Design review: a minibinder against Synechococcus thymidylate synthase

Target, thymidylate synthase from an unclassified Synechococcus, possibly a single domain: MVDLLPPALADGSGGVSQVLEDRESALQRRRDAEVLLAQFVRGQMTRHYWGHFAASLEDLGLLTGEHLEARVERGDGYSRLWLMPRRGGEAFLADVRLRGDRLERRLCRGDASSAAQGPSLGCPAGWNEFAAEEISNTWN

Starting minibinder, 66 residues: QNRPKFNPLYDKKTGILKLKREQGGETLYMEFDKNFKIIPAKISRPISDKQRKESEDFVEYFKKFL

Computed backbone of the complex, before any changes:
Amino acid sequence: MVDLLPPALADGSGGVSQVLEDRESALQRRRDAEVLLAQFVRGQMTRHYWGHFAASLEDLGLLTGEHLEARVERGDGYSRLWLMPRRGGEAFLADVRLRGDRLERRLCRGDASSAAQGPSLGCPAGWNEFAAEEISNTWN
Amino acid sequence: QNRPKFNPLYDKKTGILKLKREQGGETLYMEFDKNFKIIPAKISRPISDKQRKESEDFVEYFKKFL
């Protein structure tokens, strides 16, 4: 059910302005999440160099924003970061794991409602894999 | 505990690998060329043989990630 007349006074926003602001906010959350996933992958690669993946974002010196709840999974030879929206919307996953003598990474995004599809090596069902934000980014 | 932390940034277009090394509040910046050889002019301050060796060893590990 789509509201035909969204509120005109949401902090001074008009109805069309509110829809555009919601879309822009979702895109900003996606950009922020993808940066955090890249930082996680890089942090876990550097941490694993010393023998162990980190068990938390805090151990990597990383913080999630207010819109996403983070959960780190760590197992033998792998680590995963789930970023789940607190109020619905898009969710994200980074998976870092040993394959032979190499570390492989996989980044996924999708609807949070389908995130409970069980453990797999690939993205959850219905989610999309995307290319890792390049390690070639600047440090800032 | 006293282990250095490494933060690599790799530019696929140029093949340049920038490496940040942090230990004990000290930060070093280095760059490695497309052959993964350290570029002496790009070391942010003088480094010890141990620091250089540790950084080169990390770069060999990083190559497996690429």

The site centres on a helical stretch of the target bearing Arg42, Met45, Thr46, His48, Tyr49 and Trp50, flanked by a strand (Arg102 to Arg105) and the C-terminal loop (Asn137 to Asn140). The binder meets it with its N-terminal loop, three strands and a helix. All structures and outcomes here are computed, with no assay behind them. Each design is built on the incumbent, the best design so far, and compared with it.

1. The F62A+L66K variant is predicted to lose affinity. Binder Phe62 rests against target Met45, while binder Leu66 only grazes target Arg102. The variant cannot be placed reliably, so its contacts are unknown. Lost hydrophobic cover on the methionine is a plausible cause, but the substitutions cannot be separated. The starting design stays.

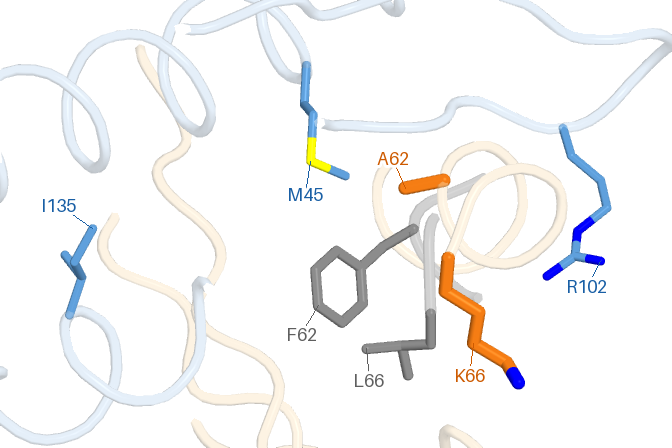
F62A and L66K near target Met45, Arg102 and Ile135, with old side chains gray, new ones orange and target residues blue. Only one of the repeated predictions is pictured each time, with dashes for its possible hydrogen bonds; a bond that most other predictions lack is treated as absent in the text.

2. The K20R+F58L variant is predicted to perform far worse than the incumbent and is discarded. Binder Lys20, on the second strand, lies against target Trp139, and binder Phe58, on the helix, meets target Thr46 and Tyr49. No dependable binding mode emerges. Leucine may underfill the ring's space, though the arginine could also be responsible.

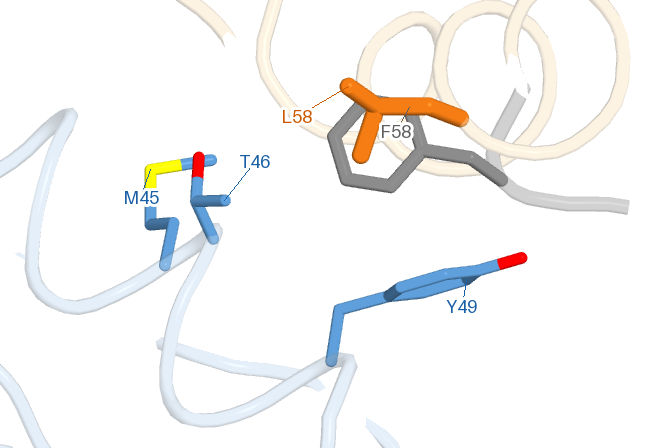
F58L beside target Met45, Thr46 and Tyr49.

3. The R3K+F6I variant is one to drop, with weaker predicted binding. Binder Arg3 touches target Trp50 and hydrogen-bonds to its backbone. Binder Phe6 contacts target Tyr49 and bonds through its own backbone to target Thr46. The variant's placement is uncertain, but both substitutions remove flat groups that may suit this aromatic patch.

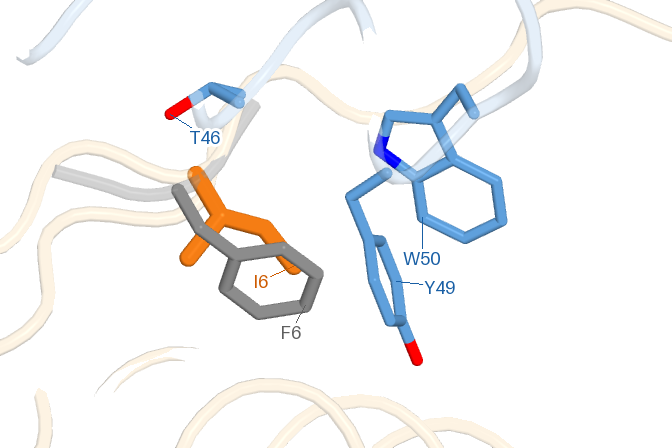
F6I among target Thr46, Tyr49 and Trp50.

4. For F58Y, predicted affinity is diminished, and the incumbent stands. The substitution adds a hydroxyl to the binder ring facing target Thr46 and Tyr49. Without a trustworthy model of the new complex, the contacts do not explain the loss.

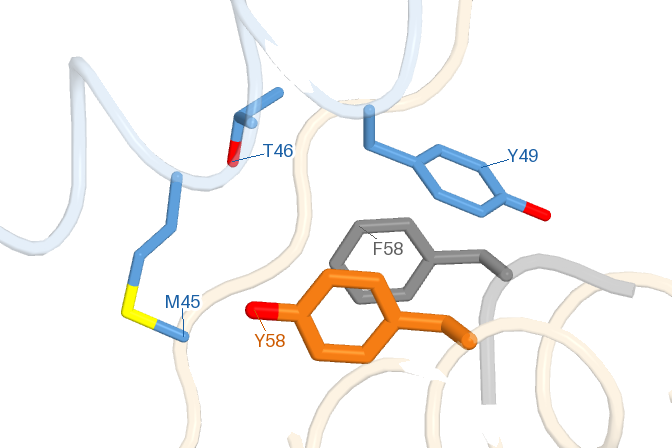
F58Y beside target Met45, Thr46 and Tyr49.

5. The Y10I variant is expected to lose affinity and is set aside. Binder Tyr10 only brushes target Ile135 and Ser136, yet the variant has no settled position on the target. Such light contact explains little; the ring may instead support the binder's own first strand.

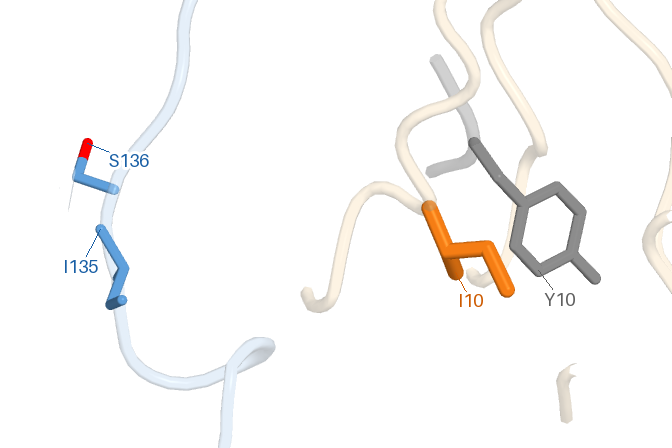
Y10I near target Ile135 and Ser136.

6. The R3H+N7D variant is predicted to perform better and becomes the incumbent. Where binder Asn7 hydrogen-bonds to target Arg42, Asp7 forms a salt bridge, lies against both Arg42 and target Trp139, and bonds to the latter through its backbone. Binder His3 still touches target Trp50 but loses the hydrogen bond, and the binder helix gives up contact with target Val41, Thr46 and Arg105. The charge pair probably outweighs these losses, though this design does not isolate it.

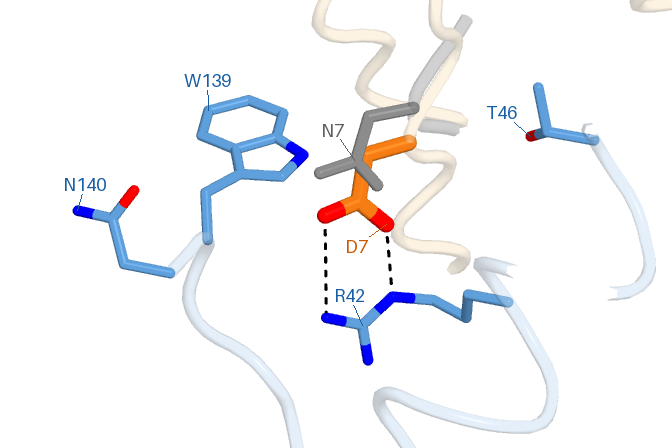
N7D with target Arg42, Thr46, Trp139 and Asn140.

7. The P4W+Y61W variant is dropped, as it is modelled to bind worse. Binder Pro4 sits against target Trp50 and makes a backbone hydrogen bond to it. Binder Tyr61 contacts target Met45, Tyr49 and Leu103 and bonds to the Met45 backbone. The new geometry is unresolved, and either bulky indole could be disrupting the fit.

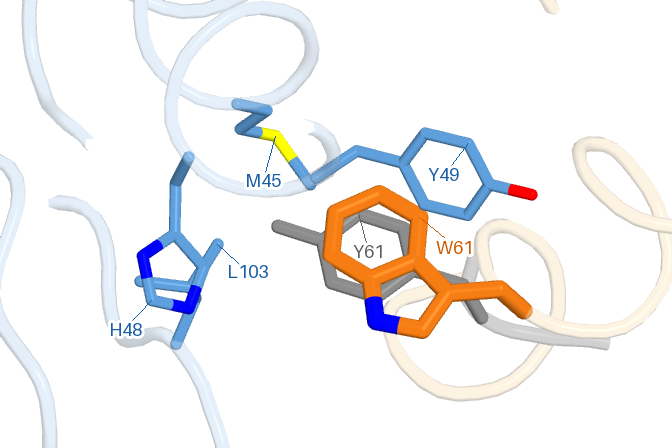
Y61W among target Met45, His48, Tyr49 and Leu103.

8. With D7T+Y29K, computed affinity falls, and neither substitution is kept. Binder Thr7 still touches target Arg42 but loses the salt bridge and its hold on target Trp139. On the binder's third strand, Lys29 meets that tryptophan as Tyr29 does. The missing negative charge is the likelier cause, although the lost ring may contribute.

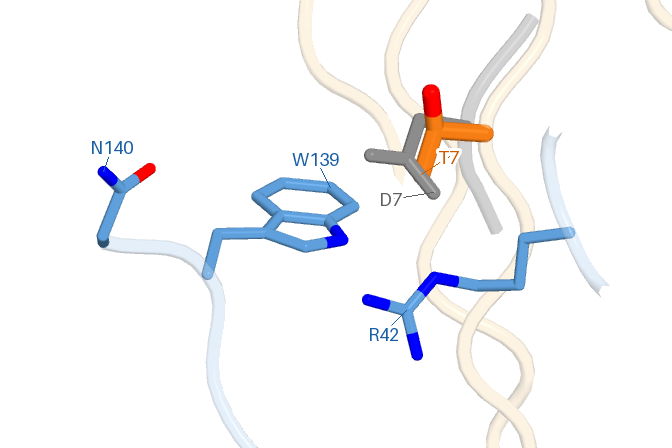
D7T with target Arg42, Trp139 and Asn140.

9. The D7E variant is predicted to lose affinity, so binder Asp7 stays. Glutamate keeps the charge and touches target Trp139, but makes neither the backbone bond to it nor the salt bridge with target Arg42. Binder Phe6 also leaves target Trp50, while binder Leu66 gains a backbone bond to target Arg102. Charge alone seems insufficient: the extra methylene probably misplaces the carboxylate.

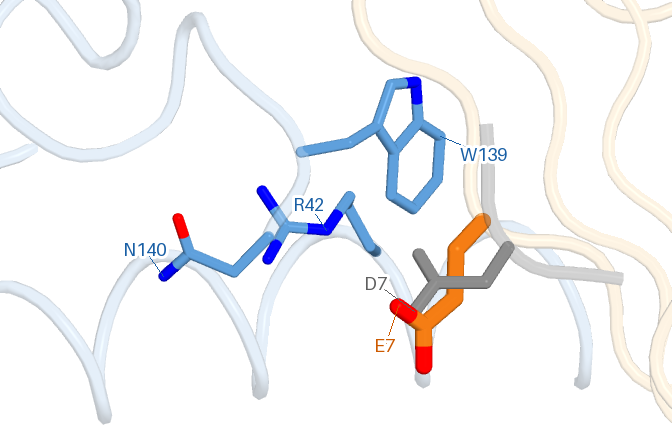
D7E with target Arg42, Trp139 and Asn140.

10. The D7W+L9D variant performs far worse than the incumbent in prediction and is rejected. It replaces both the salt-bridging aspartate and binder Leu9, which nestles among target Arg42, Asn137, Thr138 and Trp139. No reliable complex results. Losing the charge pair and putting a carboxylate in the leucine's place could each be costly.

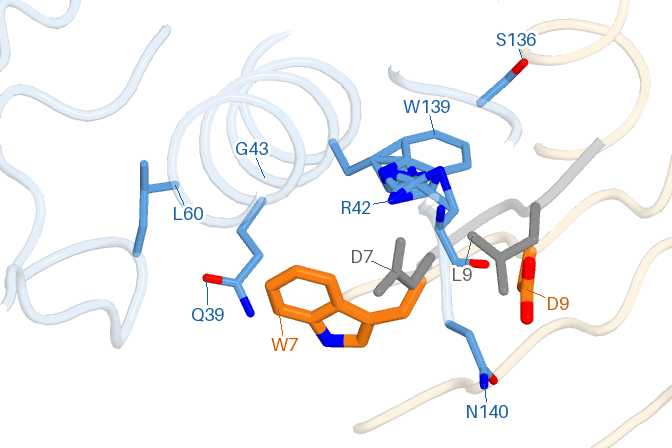
D7W and L9D with target Gln39, Arg42, Gly43, Leu60, Ser136, Trp139 and Asn140.

11. The F58Y variant is a keeper, predicted to bind far better. In this incumbent, binder Phe58 touches only target Tyr49. Tyr58 retains that contact and also reaches target Thr46, hydrogen-bonding to it, while binder Tyr10 gains a backbone bond to target Asn137. The same substitution loses in design 4, so its value depends on R3H+N7D, which may seat the helix where the hydroxyl finds a partner.

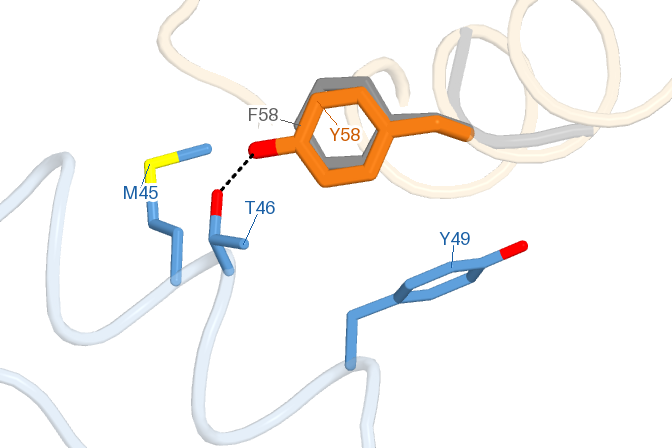
F58Y beside target Met45, Thr46 and Tyr49.

12. For F6V+F65Y, predicted affinity is greatly diminished, and the incumbent holds. Binder Val6 still touches target Trp50 but loses the backbone bond to target Thr46. Binder Tyr65 keeps target Met45 and Leu103, adds Arg102 and Arg105, and hydrogen-bonds with Leu103 and Arg105. However, the binder shifts, its Phe62 meets target Arg42, and its Asp7 loses the salt bridge and the bond to target Trp139. Disruption along the first strand appears to outweigh the helix's new contacts.

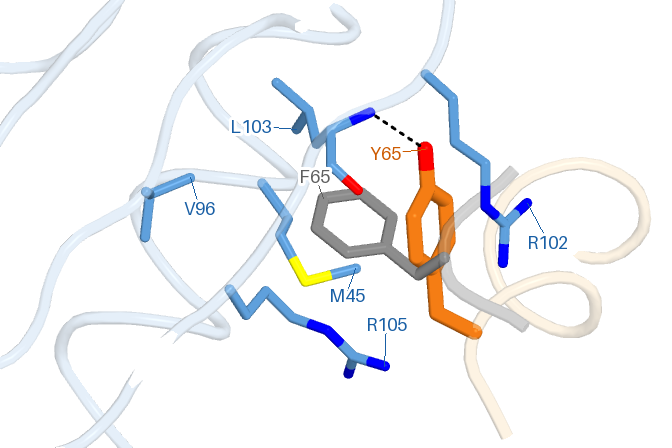
F65Y among target Met45, Val96, Arg102, Leu103 and Arg105.

13. The L9I variant is expected to lose affinity and is not carried forward. Binder Ile9 touches the same target residues as leucine, but its neighbours adjust. Binder Pro8 gains a backbone bond to target Arg42, binder Asp7 loses close packing with that arginine, and binder Tyr10 loses its bond to target Asn137. Branching nearer the backbone may disturb the strand's fit.

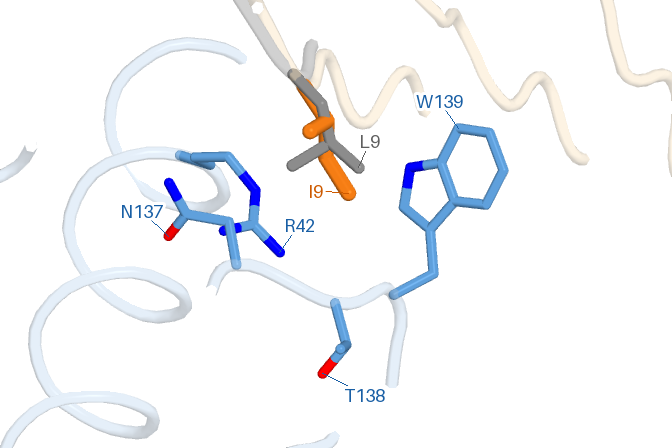
L9I among target Arg42, Asn137, Thr138 and Trp139.

14. The L9D+Q51E variant is predicted to perform far worse and is discarded. Its position on the target is unresolved. Gln51, on the binder helix, has no consistent target contact, so suspicion falls on exchanging the hydrophobic Leu9 for a charge against the target's C-terminal loop. Design 10 agrees, though neither tests L9D alone.

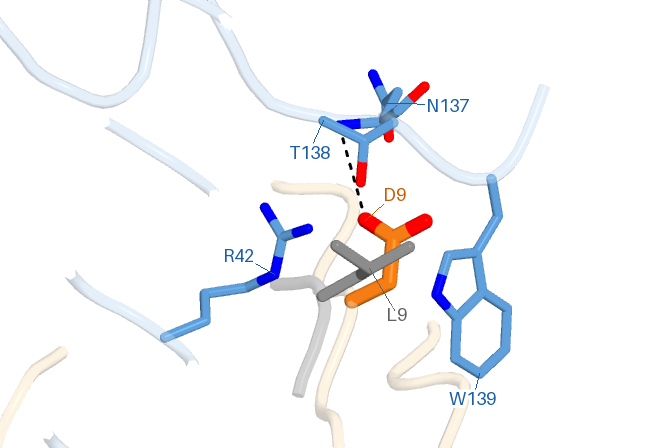
L9D among target Arg42, Asn137, Thr138 and Trp139.

15. The D7N variant is one to drop, with far weaker modelled binding. Binder Asn7 hydrogen-bonds to target Arg42 and touches target Trp139, but the salt bridge goes, as do the binder's backbone bonds to target Trp139 and Asn137. Because asparagine nearly matches aspartate in shape, this points to the charge and supports the reading of design 6.

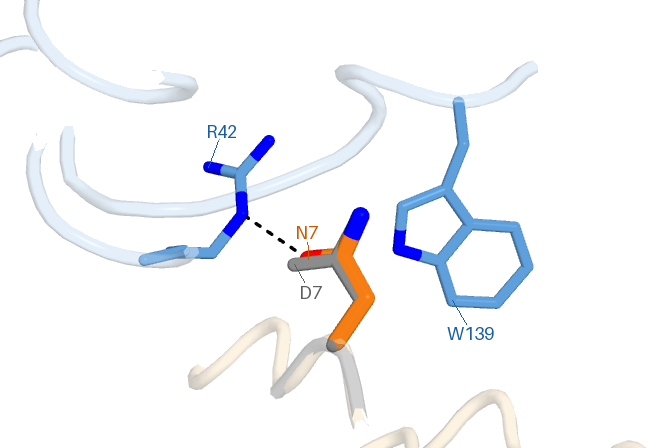
D7N with target Arg42 and Trp139.

16. With Y61W+F65Y, predicted affinity improves, giving a new incumbent. Binder Trp61 still covers target Met45, Tyr49 and Leu103 but gives up hydrogen bonds to Met45 and His48. Binder Tyr65 adds contact with target Arg102 and Arg105, bonds to the Leu103 backbone, and bonds to Arg105 through its own backbone. Binder Pro8 gains a backbone bond to target Arg42, while binder Asp7 loses packing there but keeps its salt bridge. Both substitutions appear earlier in losing pairs, so partners or background seem to matter, and neither earns sole credit here.

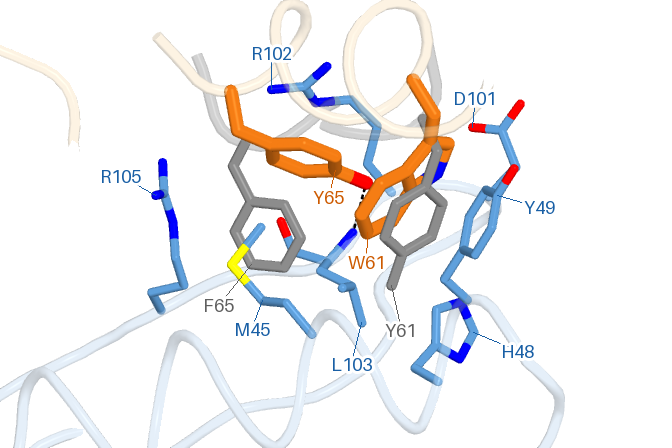
Y61W and F65Y with target Met45, His48, Tyr49, Asp101, Arg102, Leu103 and Arg105.

17. The Y58F+Y65F variant is predicted to lose affinity sharply, so both tyrosines stay. Binder Phe58 keeps target Tyr49 but lets go of Thr46. Binder Phe65 loses the bond to the target's Leu103 backbone and the packing against its Arg105, and binder Lys64 loses its backbone bond to target Arg102. Only hydroxyls are removed, suggesting that their hydrogen bonds matter, in unknown shares.

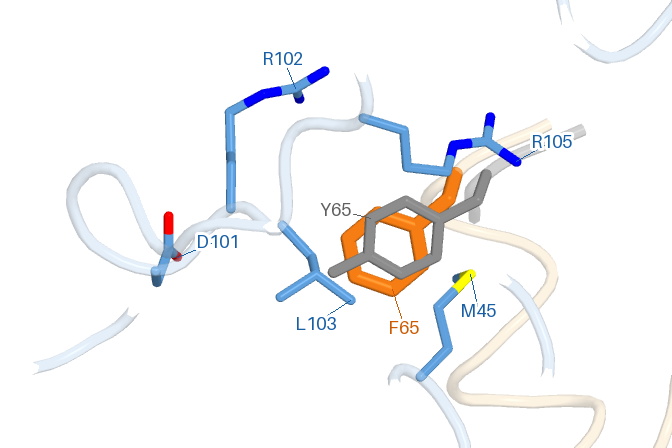
Y65F among target Met45, Asp101, Arg102, Leu103 and Arg105.

18. The K5V+Y65H variant is computed to perform far worse, leaving the incumbent in place. Binder Lys5 hydrogen-bonds to the backbone of target Leu60, whereas Val5 merely skims target Thr46, which binder Phe6 now rests against. Binder His65 preserves the hydrogen bonds with target Leu103 and Arg105 but no longer lies against that arginine. The lost lysine bond, the smaller ring or both could be responsible.

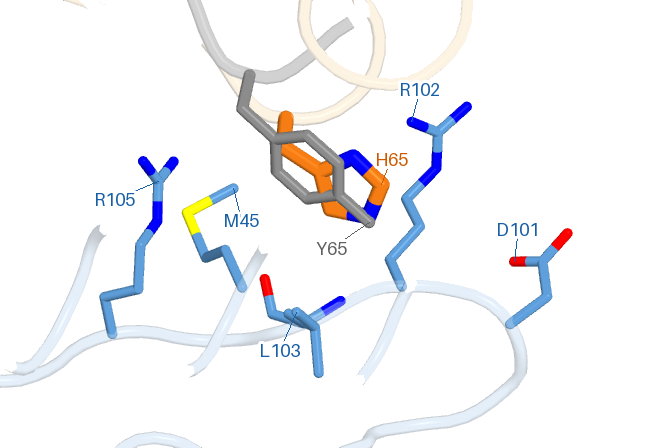
Y65H among target Met45, Asp101, Arg102, Leu103 and Arg105.

The best overall is design 16, carrying R3H+N7D+F58Y+Y61W+F65Y. It is predicted to bind far better than the starting design, and its interface is modelled with confidence.

Final sequence: QNHPKFDPLYDKKTGILKLKREQGGETLYMEFDKNFKIIPAKISRPISDKQRKESEDYVEWFKKYL

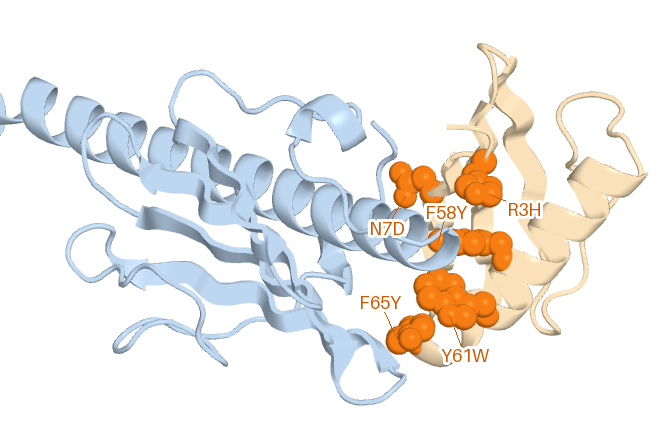
The whole final complex, with the target pale blue, the binder pale orange and side chains that differ from the start as orange spheres.

The predictions favor a binder that holds this target with both its first strand and its helix. On the strand, position 7 needs a short acidic side chain for target Arg42, and position 9 does best with leucine against the target's Asn137 to Trp139. Binder Pro4, Lys5 and Phe6 are worth retaining near target Trp50, Leu60 and Thr46, as are binder Lys20 and Tyr29 at target Trp139, although each is changed only in a pair.

On the helix, the predictions favor aromatic side chains: Tyr58 to hydrogen-bond with target Thr46 once R3H+N7D is present, Trp61 and Phe62 over target Met45, and Tyr65 to reach the backbone of target Leu103. They argue against lengthening or neutralizing binder Asp7, placing isoleucine or aspartate at position 9, swapping Tyr10 for isoleucine, and shrinking the helix's rings or removing the hydroxyls at 58 and 65.